# Tuning a Minibinder Against a Bacterial Hydrolase

Our target is a hydrolase from Pseudomonadota, or possibly one domain of it: MTEAINILCFGDSNTYGTVPMLHAAHAERFGSDIRWTGVMRNKLGSGYHIIEEGLPGRTTVHDDAIEGASRNGKTYLLPCLHSHNPIDLIVLTLGTNDLKTRFNLTPEDIRRGLEALLDIIHKNPSGRNGAIPKLLIVAPTPIEEIGFLGEIFLGGAAKSRKIASKYHEVARASGASFLDAGSLIRVSNVDGVHFDAKQHEVLGKAISEKILHIVSTK

We start from this 70-residue minibinder: GFALKDSNGNVIAYFYGEDDDDEEYDLDDDAAILAAMREYLAEYGDFDDDPIYPNPNATDEQILAWLKSR

Every structure and outcome we discuss is predicted by a model, and none has been measured in an experiment.

Let's get to know the site. A target strand, Ser177 to Leu179, leads through Asp180 into a short helical stretch, Gly182 to Leu184, with Arg186 just beyond. One nearby helix presents Arg161, Ala164, His168 and Arg172, and another presents Ala206, Glu209, Lys210 and His213. Throughout, residues numbered above 70 are the target's, and the others are the binder's.

Each candidate carries one swap and is compared with the parent sequence, meaning the best design so far.

## The loop at positions 52 and 53

We begin with leucine in place of Ile52, and the candidate ranks lower. Isoleucine nestles against the target's Leu179, Leu184, Ala206, Glu209 and Lys210. Leucine loses Leu179 and Leu184, and Lys210 now rests against the binder's Asp50 instead of Pro51. These side chains are isomers, so the position of the branch probably makes the difference. We keep isoleucine.

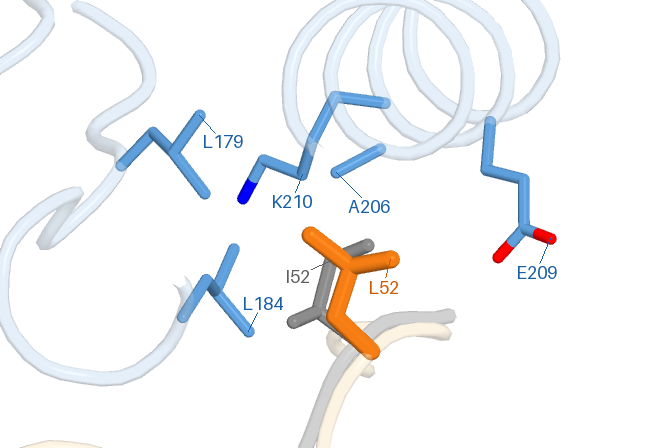
Leucine (new, orange) in place of Ile52 (old, gray), with target residues Leu179, Leu184, Ala206, Glu209 and Lys210 in blue. Dashes in these pictures mark polar contacts in a single prediction; the description keeps to bonds found in a majority of the models.

Next door, phenylalanine in place of Tyr53 scores far below the parent sequence. Tyrosine lies against Ser183 and hydrogen-bonds to it and to the backbone of Asp180. With phenylalanine, the model cannot place the binder reliably. Only a hydroxyl has gone, which suggests that this polar group helps anchor the loop.

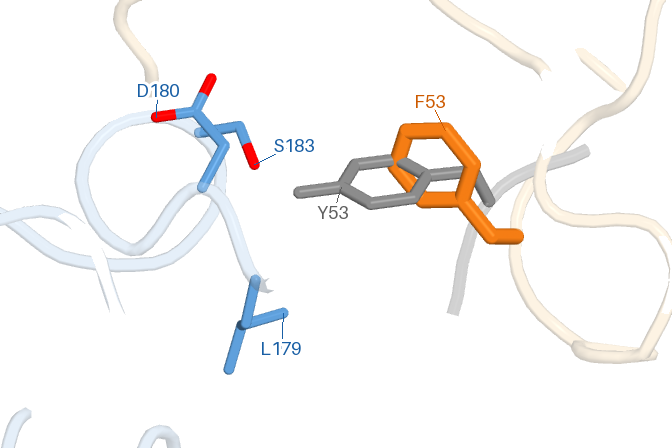
Phenylalanine in place of Tyr53, laid onto the parent's pose beside target Leu179, Asp180 and Ser183.

What about glutamate in place of Tyr53? Computed binding goes down sharply, and again no dependable arrangement emerges. A charged carboxylate has no ring to lay on Ser183, cannot donate a hydrogen bond, and may be repelled by Asp180. Polarity alone seems insufficient, so Tyr53 stays.

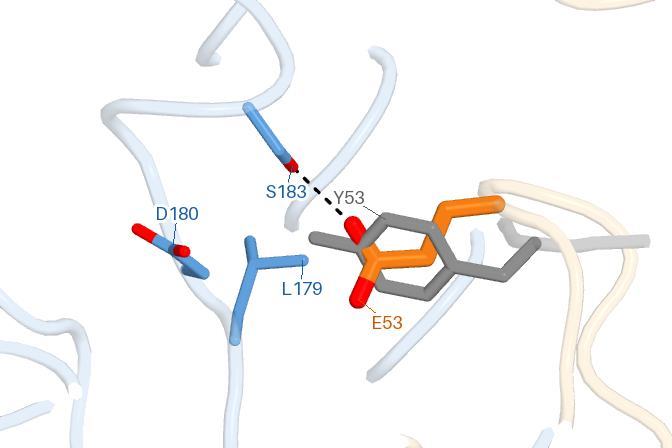
Glutamate in place of Tyr53, with target Leu179, Asp180 and Ser183.

## Around the target helix from Arg161 to Arg172

Now take methionine in place of Tyr16, which is strongly disfavored by the calculation. This loop tyrosine touches Ala164, Ser165, His168 and Asp180, and hydrogen-bonds to His168. The candidate's placement is too uncertain for us to read new contacts. Perhaps a long, flexible side chain fits poorly here, but that is a guess. The parent sequence stands.

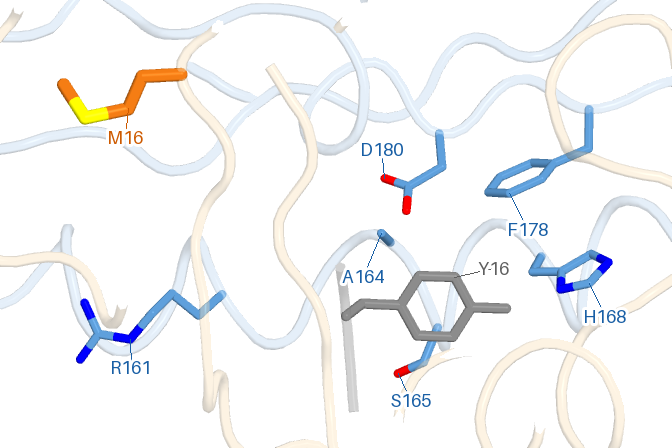
Methionine in place of Tyr16, laid onto the parent's pose near target Ala164, Ser165, His168 and Asp180.

With tryptophan in place of Asp22, predicted binding is improved. On the binder's third strand, aspartate forms a salt bridge with Arg161, whereas tryptophan lies against that arginine. An indole offers arginine a broad, electron-rich face, which may be worth more than an exposed ion pair.

Elsewhere, Tyr14 gains a hydrogen bond to Glu144 and contact with Arg186, Asp20 settles against Lys162, and Phe47 leaves His168, so some benefit could be indirect. Trp22 joins the parent sequence.

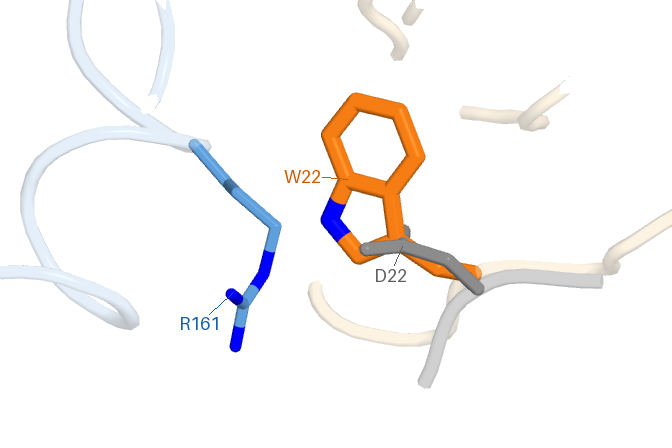
Tryptophan in place of Asp22, with target Arg161.

Alanine in place of Glu43 leaves predicted binding essentially unchanged. Glu43, in the binder's first helix, makes a backbone hydrogen bond to Arg172, while alanine has no lasting contact with the target. That bond apparently contributes little. We do not carry the swap forward.

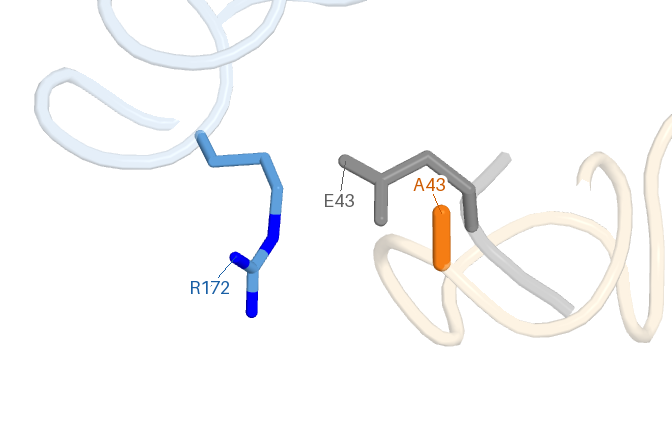
Alanine in place of Glu43, with target Arg172.

The candidate with isoleucine in place of Glu18 scores below its parent. Neither residue at this loop position touches the target consistently. Glu43 loses its bond to Arg172, but we have just seen that bond go at no evident cost, so the contacts don't explain the result. Glu18 remains.

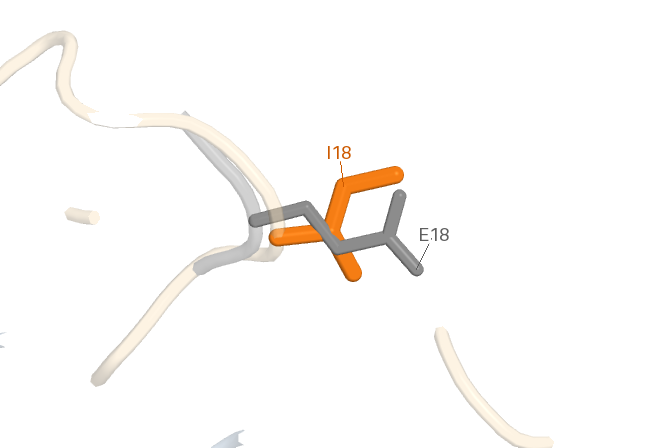
Isoleucine in place of Glu18, with no target residue near enough to be drawn.

## Around the target's Ser183, Leu184 and Arg186

Put leucine in place of Phe15, and the design ranks far lower. Both residues meet Ser183 from the binder's second strand, so the contacts offer no explanation. The flat aromatic ring may fit that surface better or support the binder's own fold. We keep phenylalanine.

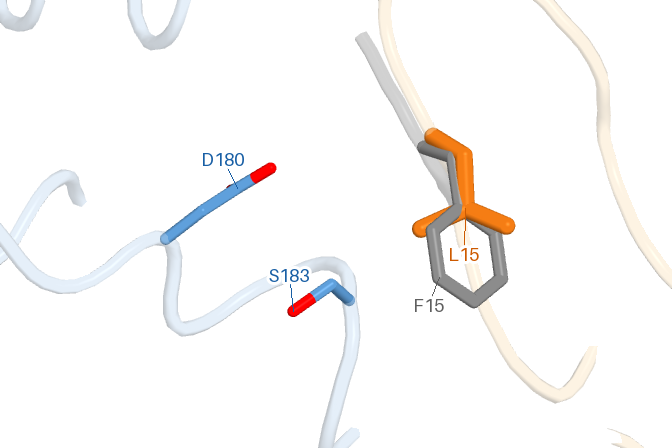
Leucine in place of Phe15, with target Asp180 and Ser183.

Leucine in place of Ile52 comes up again, now alongside Trp22, and predicted binding is reduced. Once more Leu179 and Leu184 slip out of reach. Pro51 also loses Lys210, and Tyr14 loses Arg186. Seeing this in both backgrounds strengthens the inference that isoleucine's shape suits the patch, and it stays.

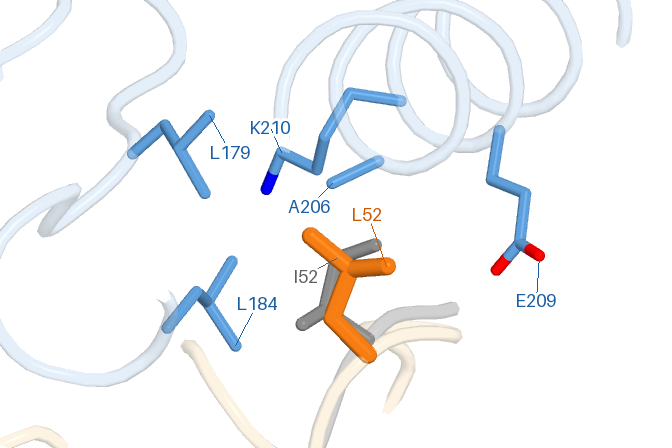
Leucine in place of Ile52, with target Leu179, Leu184, Ala206, Glu209 and Lys210.

Next is leucine in place of Trp66, and computed binding goes down steeply. In the parent, this tryptophan reaches from the second helix to Leu184. Leucine makes no persistent target contact, and Tyr14 parts from Arg186. The large indole plausibly spans a gap that leucine cannot, and it may also brace the binder. Trp66 is retained.

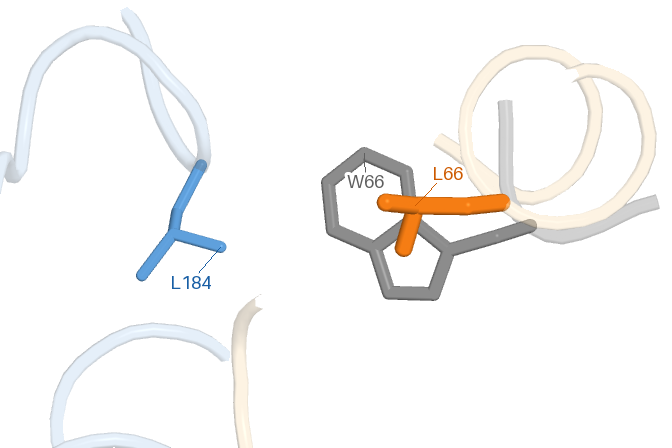
Leucine in place of Trp66, with target Leu184.

Leucine in place of Val11 is disfavored by the calculation. Either residue makes the same backbone hydrogen bond from this loop to Arg186, so the contacts leave the drop unexplained. The loop may simply prefer a compact, beta-branched residue. We continue with valine.

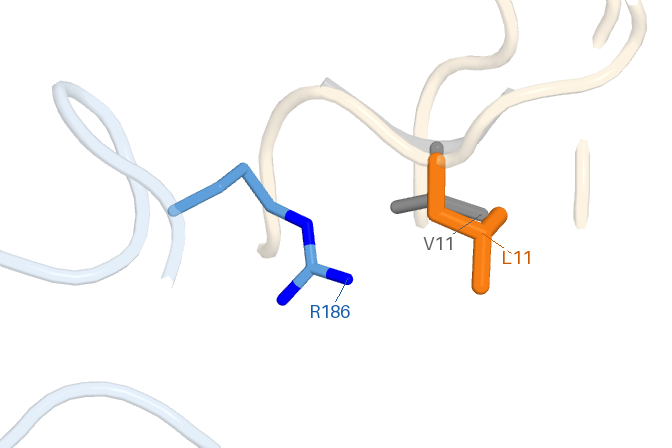
Leucine in place of Val11, with target Arg186.

## Along the binder's second strand and first helix

With alanine in place of Tyr16, the candidate ranks higher. Just past the second strand, alanine keeps the contact with Ala164 and gives up Ser165 and His168, hydrogen bond included. Where tyrosine leans on Asp180, alanine makes a backbone hydrogen bond to it.

Recall that methionine here scores far below its parent. One reading is that a small side chain lets the backbone approach Asp180, while methionine offers neither that room nor tyrosine's ring and hydroxyl. The comparison is imperfect, because the methionine candidate lacks Trp22. We carry Ala16 forward.

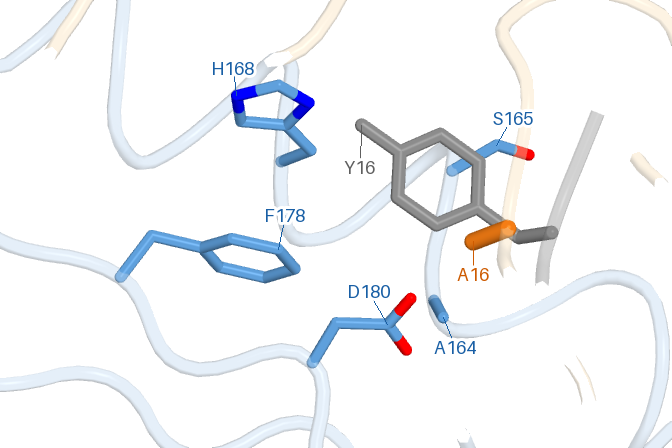
Alanine in place of Tyr16, with target Ala164, Ser165, His168, Phe178 and Asp180.

Histidine in place of Tyr14 scores below this new parent sequence. The strand keeps its backbone-to-backbone hydrogen bonds with Gly182 and Ser183. But tyrosine spans Pro142, Arg161 and Arg186, while histidine reaches only Pro142, and Val11 loses its bond to Arg186. The smaller ring probably covers too little surface, so Tyr14 stays.

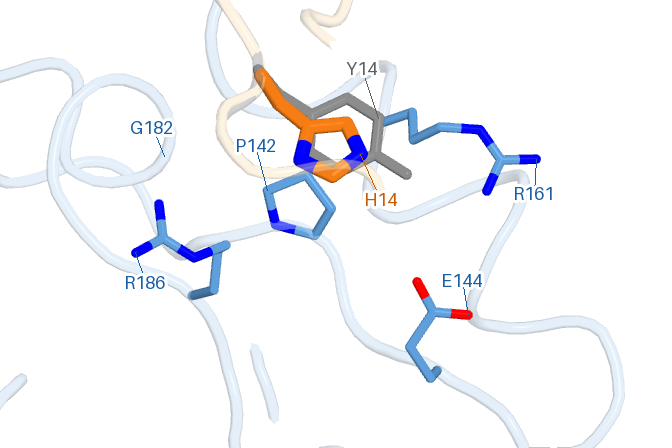
Histidine in place of Tyr14, with target Pro142, Glu144, Arg161, Gly182 and Arg186.

For glycine in place of Tyr44, predicted binding is greatly reduced. Tyrosine extends from the first helix onto His168 and Phe178, and with glycine the model finds no convincing way to seat the binder. Glycine both removes the aromatic surface and tends to destabilize helices, and we cannot separate those effects. We set this candidate aside.

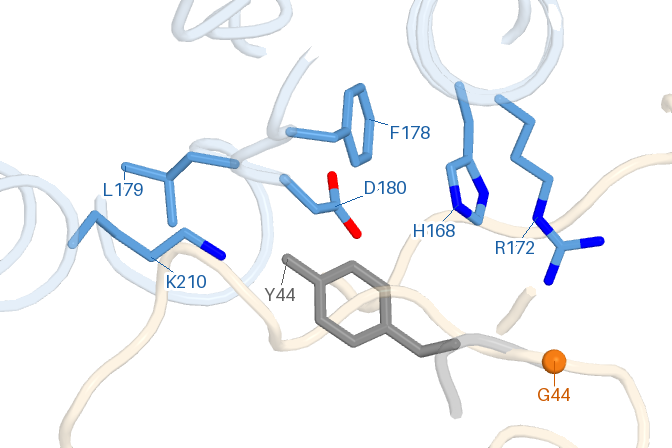
Glycine in place of Tyr44, laid onto the parent's pose near target His168, Arg172, Phe178 and Asp180.

Glycine in place of Ala13 ranks lower. Alanine sits against Ser183, whereas glycine only grazes Gly182, and neighboring Tyr14 loses Arg186. That one methyl group likely both fills space and steadies the second strand. We keep alanine.

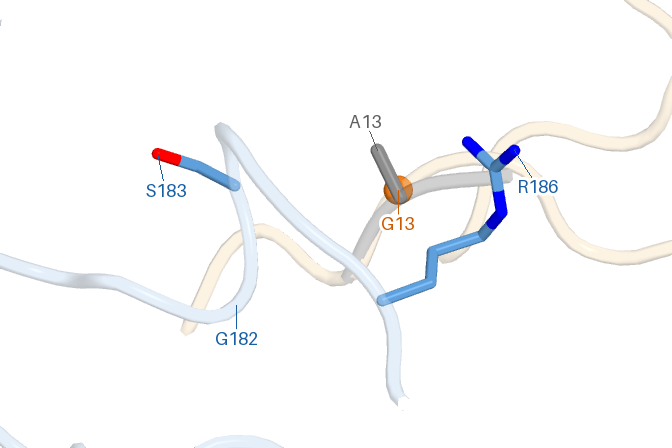
Glycine in place of Ala13, with target Gly182, Ser183 and Arg186.

## The whole interface

The best design combines tryptophan in place of Asp22 with alanine in place of Tyr16. It ranks far higher than the start, and its interface is predicted with confidence.

Here is its sequence: GFALKDSNGNVIAYFAGEDDDWEEYDLDDDAAILAAMREYLAEYGDFDDDPIYPNPNATDEQILAWLKSR

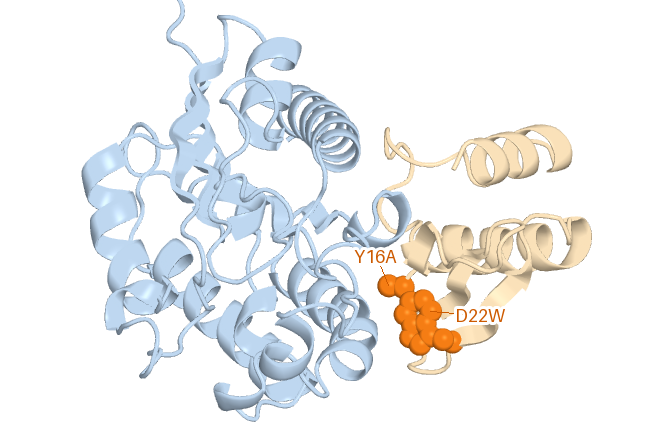
The final complex, with the target pale blue, the binder pale orange, and the changed side chains, Ala16 and Trp22, as orange spheres.

So what does this target want? The predictions favor a binder strand whose backbone pairs with Gly182 and Ser183, with Ala13 and Phe15 against Ser183 and the broad ring of Tyr14 across Pro142, Arg161 and Arg186. Around it, they favor Tyr53 with its hydroxyl, Tyr44 on His168 and Phe178, and beta-branched Ile52 and bulky Trp66 on Leu184. They also favor a small residue at position 16, near Asp180, and a large aromatic at position 22, facing Arg161. Position 43 tolerates alanine.

The calculation disfavors trimming the rings at positions 14, 15, 44, 53 and 66, methionine at 16, glycine at 13, and isoleucine at 18. Above all, it cautions against treating hydrophobic residues as interchangeable: leucine ranks lower at positions 11, 15, 52 and 66.